# Shaping a minibinder for a MarR-type helix-turn-helix protein

An arginine-rich surface poses an awkward chemical problem. Each arginine offers both a positive charge and a greasy stalk, and a binder must meet these while satisfying the polar groups it shields from water. Our target, an HTH marR-type domain-containing protein from Actinomycetota, presents such a surface to a 63-residue minibinder.

Target sequence: MPVSSVNANSLDDLLSRIHRARQLPGWRRRLFAGQQMVDSLATVRALRAVEQHAGESGASVRDVADYMAVEHSTASRTVAGLVSRGLLSKHSHENDQRRCVLALTETGRKELRDITRRRHEMMAETVQEWSDRDVETLIELLGRLSVDLERDPSA

Starting binder: MKPEFTEENRKELIRLAKKFYKENPDRAELGQEYIQAAQYLLDTGAPDKDLWETWDEIKEQLQ

Predicted structure:
């Protein structure tokens, strides 16, 4: 017999509450405090998309759109803004001048690194009074849940 | 304390988020986040405190 309905519903409710907490302005203000050039989660996701695709042929606007799960026009507008602000650079592909390749600038890498550090600091502050054992247990259980949630029965 | 978040307030919250998006095209990503956050909070029955916090943030940014 599977887990009780009460426990399953409680788990789902808690996941919703955790997600909601990170949607609030207070959370975003804490995350972006001290950041001058990054003020939205969409901006962070776009920078990370370029980072993820930097190694081989470089990043395209399509790569950003796919990573962000948005339409190409939305990604194009976001990328244009980031280039204008000096967080991304755009240049012609060395083998095909019609292709545009995106890269993080040094400023863009620094901003992404600083935001990542800040996120980790906020998590540490959140659990600062927890025991290491309790945090380790939570990590193990959330890790199991994460894997089970990502498993697509139709894959 | 803040009053109850009414049905009129629910409509107005979405209107404020869309107004920010329309009036601030140079910050379109933030405007989209406001719309999405407002929709998510309303759709999931967020407490009035969280709805008012989001309202106050958007109002402050519209100045």
């Amino acid at each position: 017999m599977p887990v009780s309905s009460v426990n399953a519903n409680s788990l789902d409710d808690l996941l919703s509450r955790i997600h909601r907490a990170r949607q609030l302005p207070g959370w975003r203000r804490r995350l972006f405090a001290g950041q001058q050039m990054v003020d939205s989660l969409a901006t962070v996701r776009a920078l990370r998309a370029v980072e993820q695709h930097a190694g081989e042929s470089g990043a395209s606007v399509r790569d950003v759109a796919d990573y962000m799960a948005v339409e190409h026009s939305t990604a194009s507008r976001t990328v244009a803004g980031l280039v204008s602000r000096g967080l991304l650079s755009k240049h012609s592909h060395e083998n095909d001048q019609r292709r545009c390749v995106l890269a993080l600038t040094e400023t863009g890498r620094k901003e992404l690194r600083d935001i990542t550090r800040r996120r980790h600091e906020m998590m540490a502050e959140t659990v600062q009074e927890w025991s290491d054992r309790d945090v380790e247990t939570l990590i193990e259980l959330l890790g199991r849940l994460s894997v089970d949630l990502e498993r697509d029965p139709s894959a | 304390m803040k009053p109850e978040f009414t049905e009129e307030n629910r409509k107005e919250l979405i209107r404020l988020a869309k107004k920010f998006y329309k009036e601030n095209p140079d910050r379109a990503e933030l405007g989209q986040e406001y719309i999405q956050a407002a929709q998510y909070l309303l759709d999931t029955g967020a407490p009035d405190k969280d709805l008012w916090e989001t309202w106050d943030e958007i109002k402050e940014q519209l100045q």

All structures and binding effects here are computed, not measured, and may be mistaken. Every change is made in the binder, and each candidate is built from the parent sequence, the best design up to that point.

1. E29D shortens an acid in helix 2, and T54V swaps a hydroxyl for a methyl in helix 3. Neither old residue has known contacts, since the starting binder cannot be placed reliably. The predicted outcome is a large improvement, and both changes carry forward. Asp29 hydrogen-bonds to the target's Ser40 and Thr43 and rests on Thr78, despite the like charge of nearby Asp39. Val54 grazes target Leu24 and Pro25. The hydrogen bonds may anchor helix 2, but neither change can be credited alone.

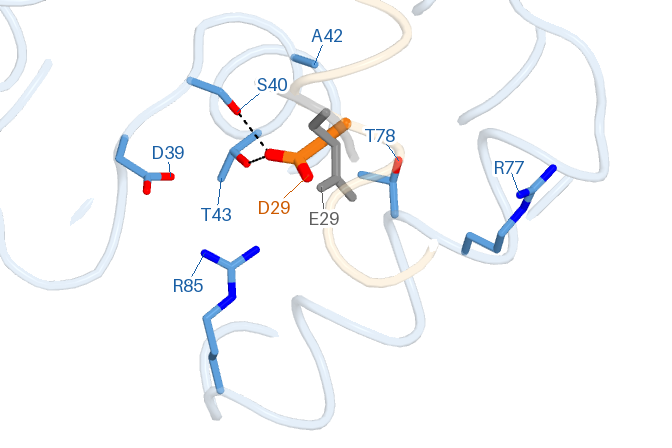
E29D near target Asp39, Ser40, Thr43 and Thr78, with the old side chain gray, the new one orange and target residues blue. Each close-up shows one of several predicted models, with close polar atoms joined by dashes; only those that persist from model to model count as bonds in the text.

2. Q32Y puts an aromatic ring in helix 2, where Gln32 lies against the target's Val70 and Thr74. Predicted binding is far worse than the parent's, and no dependable pose remains. The rigid ring may not fit where a flexible glutamine does.

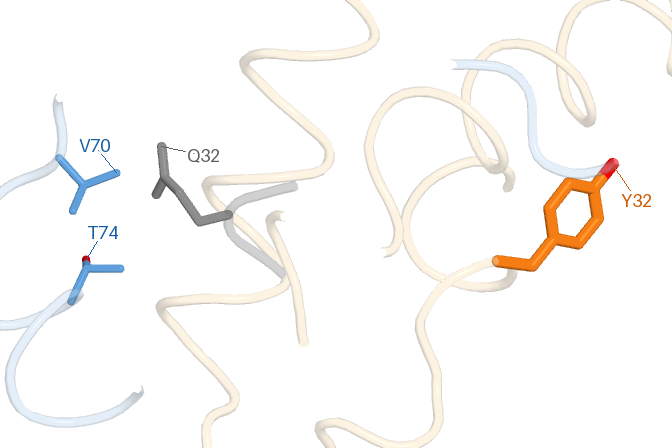
Q32Y laid onto the parent's pose, beside target Val70 and Thr74.

3. V54L and E57L add two leucines to helix 3. Val54 brushes the target's Leu24 and Pro25, while Glu57 touches Pro25 and forms a salt bridge with Arg29. This candidate is modelled as a much weaker binder, with no settled position. Leucine cannot replace the salt bridge, though extra bulk at 54 could also matter.

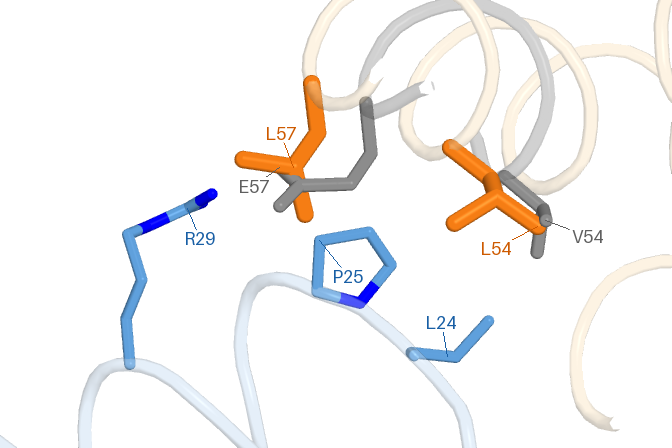
V54L and E57L with target Leu24, Pro25 and Arg29.

4. A46H enlarges a loop residue that rests on target Arg20. E53A trims a helix 3 residue that contacts target Pro25 and hydrogen-bonds to the Gly26 backbone. The candidate is expected to bind far less strongly, and its placement becomes uncertain. Crowding at 46, the missing hydrogen bond or both could be responsible.

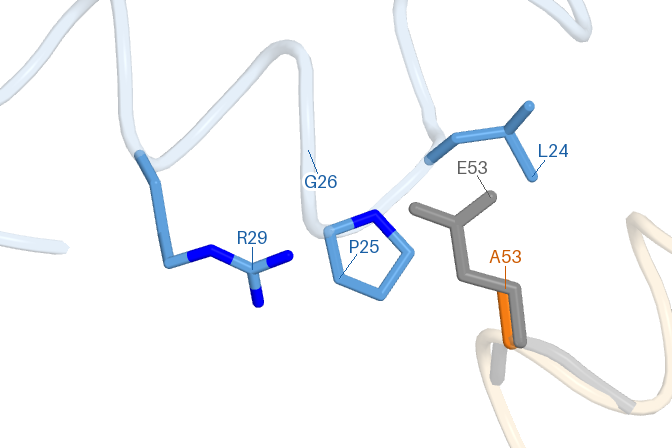
E53A laid onto the parent's pose, near target Pro25 and Gly26.

5. A46I alone replaces the methyl group touching target Arg20 with a branched side chain. Predicted affinity falls sharply, and the pose is no longer reliable. As with histidine, the loop may lack room for a larger residue.

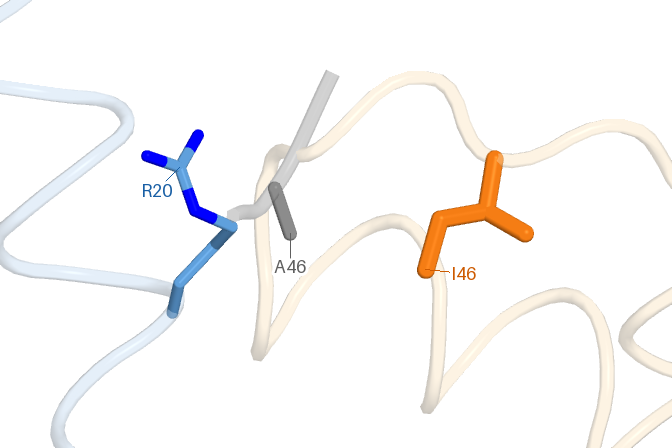
A46I laid onto the parent's pose, beside target Arg20.

6. R27K and A28E alter the entry to helix 2. Arg27 pairs with the target's Asp39 but sits near its positive Arg85, and Ala28 leans on target Arg77. Modelled binding deteriorates. Glu28 gains a salt bridge to Arg77, but Lys27 holds no lasting contact. The binder also loses hydrogen bonds from Tyr21 to target Thr74 and Arg77, and from Asp29 to target Thr43. One new ion pair apparently cannot repay these losses.

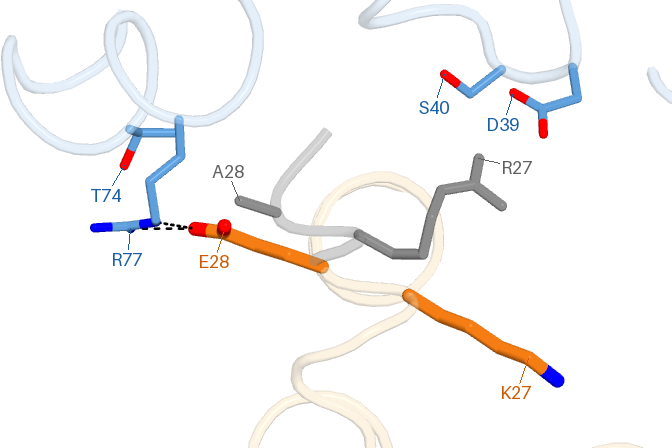
R27K and A28E with target Asp39, Ser40, Thr74 and Arg77.

7. E33D shortens one acid and E57K reverses the charge of another. In helix 2, Glu33 packs against the target's Arg28, Ser40 and Leu41, forms a salt bridge with Arg28, and hydrogen-bonds to the backbone of Leu41 and Ala42. Glu57 meets target Pro25 and Arg29. The computed result is a large loss, with no trustworthy pose. Lysine beside an arginine is a plausible cause, although this pair alone cannot establish that.

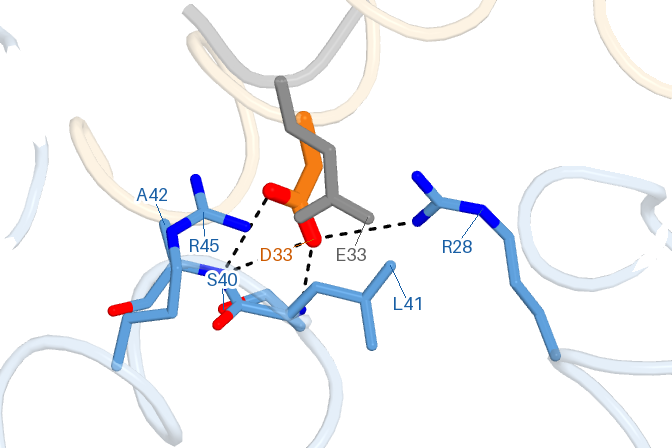
E33D with target Arg28, Ser40, Leu41, Ala42 and Arg45.

8. E33D now comes with E57D, shortening the glutamates that pair with target Arg28 and Arg29, respectively. Predicted binding is better than the parent's, and both changes are kept. Asp33 gives up Arg28 but retains its backbone hydrogen bonds, while Asp57 bridges both arginines and still touches Pro25. Elsewhere, binder Tyr21 and Leu41 gain packing on target Thr74 and Leu24, and Asp29 shifts its packing from target Thr78 to Ser40. Only position 57 differs from candidate 7, which suggests that the lysine was the trouble there.

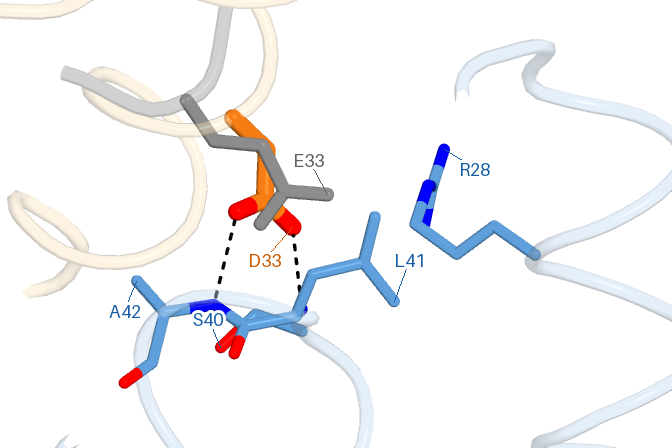
E33D with target Arg28, Ser40, Leu41 and Ala42.

9. Q36Y replaces a helix 2 glutamine that only skims the target's Gln23 and Met68. The candidate is predicted to be the stronger binder and becomes the parent sequence. Tyr36 lies against target His19 and Gln23 and hydrogen-bonds to His19. The ring probably fills unused space while its hydroxyl finds a polar partner.

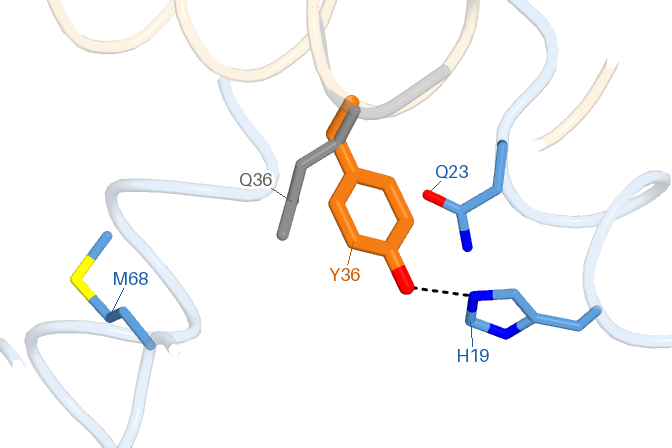
Q36Y with target His19, Gln23 and Met68.

10. A37Q and L41V both fall in helix 2. Ala37 just reaches target Gln23, and the binder's Leu41 covers target Arg20 and Leu24. This candidate is expected to bind much less strongly. Gln37 packs on Gln23 and hydrogen-bonds to its backbone, and binder Tyr40, Asp50 and Glu53 gain polar contacts. However, Val41 no longer reaches Leu24, and binder Thr44 loses a backbone hydrogen bond with Arg20. Those losses may matter, but the two changes are not separated here.

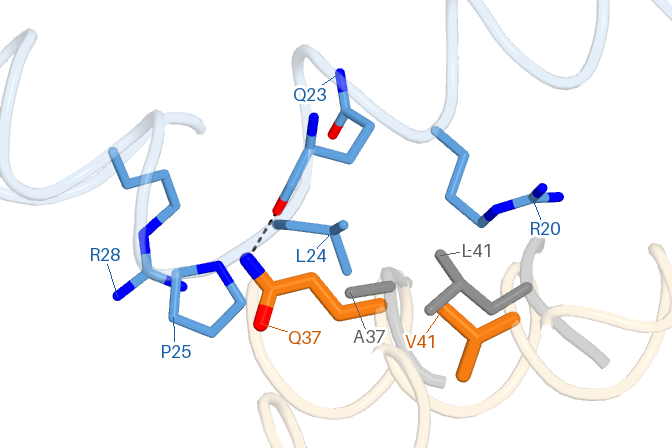
A37Q and L41V with target Arg20, Gln23 and Leu24.

11. A28I and A37Q enlarge the alanines that touch target Arg77 and Gln23, respectively. Predicted affinity falls. Ile28 still rests on Arg77, and Gln37 again packs on Gln23 and bonds to its backbone. These contacts do not explain the decline.

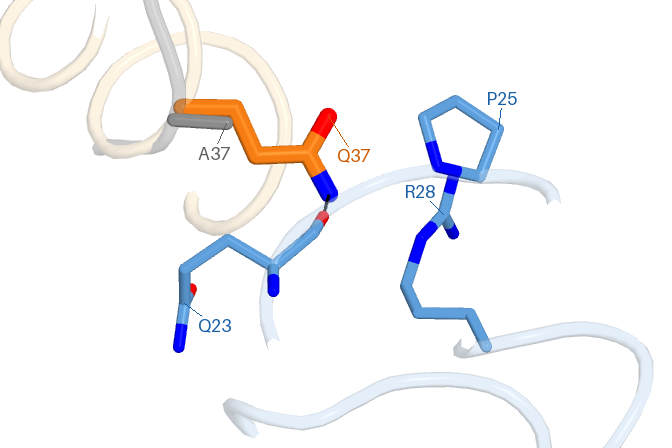
A37Q with target Gln23, Pro25 and Arg28.

12. A28I is paired with Q32I. In the parent, Ala28 touches target Arg77, and Gln32 now lies on target Ala42 and Thr74. Computed binding deteriorates steeply, and the binder sits differently. Ile28 takes over Ala42 and Thr74, while Ile32 makes a backbone hydrogen bond with target Asp39. Two branched side chains a turn apart may be incompatible with the earlier fit.

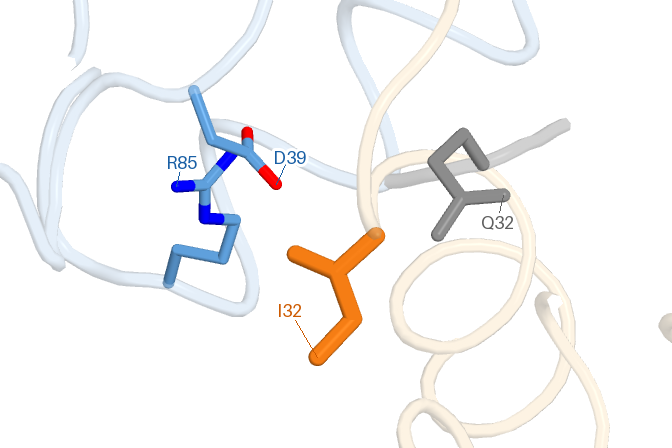
Q32I near target Asp39 and Arg85, with the old binder laid onto the new pose.

13. F20Y adds a hydroxyl to a helix 1 ring that has no persistent contact with the target. Predicted engagement is about the same, so the parent stays. Tyr20 finds no lasting partner either, which probably explains the indifference.

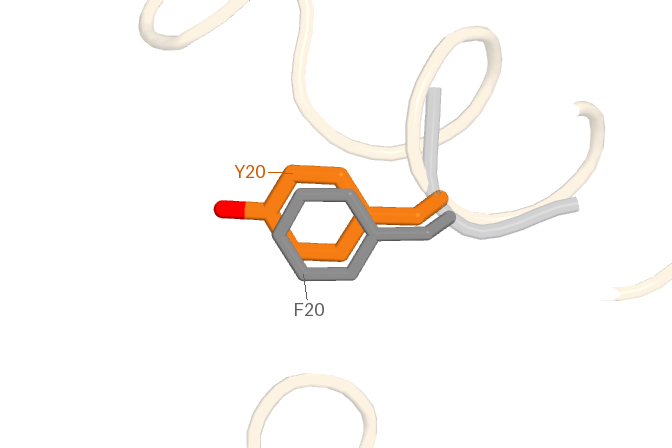
F20Y, with no target residue close enough to be drawn.

14. A37Q alone extends the alanine that grazes target Gln23. Modelled binding is far worse than the parent's. Yet Gln37 makes the same contacts as before, and binder Asp50 gains a salt bridge with target Arg20. The contacts leave this loss unexplained, but it shows that candidate 10's decline need not come from Val41.

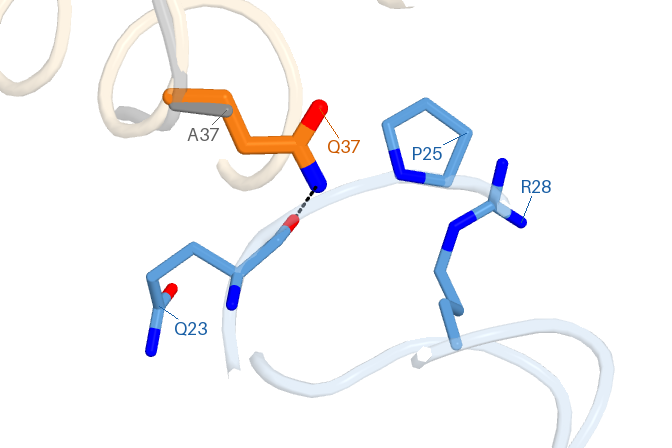
A37Q with target Gln23, Pro25 and Arg28.

15. Y40F removes a hydroxyl from the helix 2 ring lying on target His19 and Arg20. D50Y puts a ring in helix 3, where Asp50 touches target Leu24. The candidate is predicted to be far weaker and has no clear pose. Lost polarity at 40, or added bulk and lost charge at 50, could account for it.

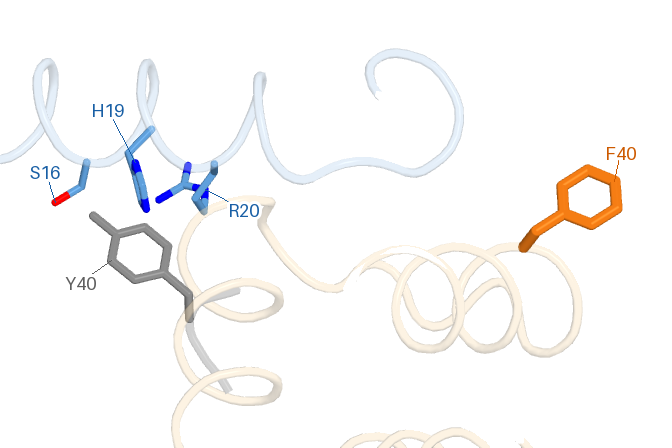
Y40F laid onto the parent's pose, near target Ser16, His19 and Arg20.

16. A28I alone enlarges the alanine against target Arg77. The candidate is expected to bind far less strongly, and it cannot be placed with confidence. Every replacement tried at 28 appears in a predicted loss, suggesting a preference for a small residue. Why A28I and A37Q cost less together than either does alone is unclear.

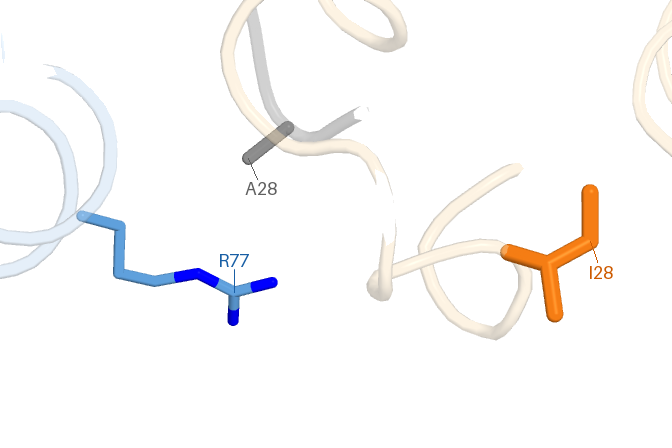
A28I laid onto the parent's pose, beside target Arg77.

The best design is candidate 9, carrying E29D, E33D, Q36Y, T54V and E57D. It has a confidently modelled interface and is predicted to bind far better than the start.

Final binder: MKPEFTEENRKELIRLAKKFYKENPDRADLGQDYIYAAQYLLDTGAPDKDLWEVWDDIKEQLQ

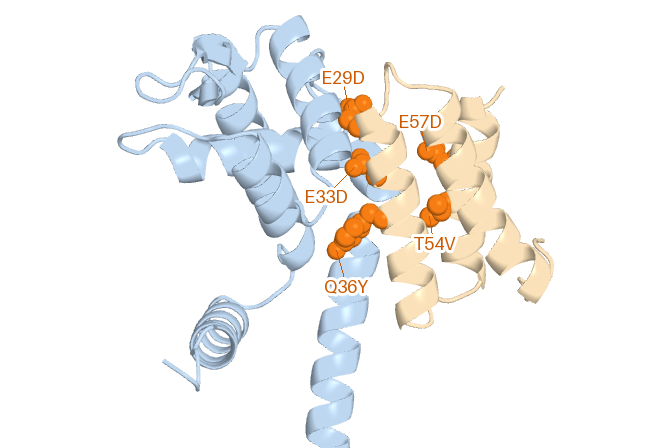
The final complex, with the target pale blue, the binder pale orange and side chains that differ from the start as orange spheres.

So what does this target want? The predictions favor short acids at three binder positions. Asp29 meets the target's Ser40, Thr43 and Arg85. Asp33 meets its Leu41 and Ala42 backbone and Arg45, and Asp57 meets its Arg28 and Arg29. Around these, the favored design retains Arg27 for target Asp39, Glu53 for target Gly26, and polar Tyr21 and Gln32 for target Thr74.

For packing, the predictions favor tyrosine at 36, against target His19 and Gln23. Binder Tyr40, Leu41 and Thr44 gather around target Arg20, while Asp50 and Val54 lie on target Leu24 and Pro25, though none of these five is tested alone.

The predictions also favor leaving alanine at 28, 37 and 46, and avoiding tyrosine at 32 and lysine at 57. Even a larger side chain that adds a hydrogen bond can lower predicted binding at this site.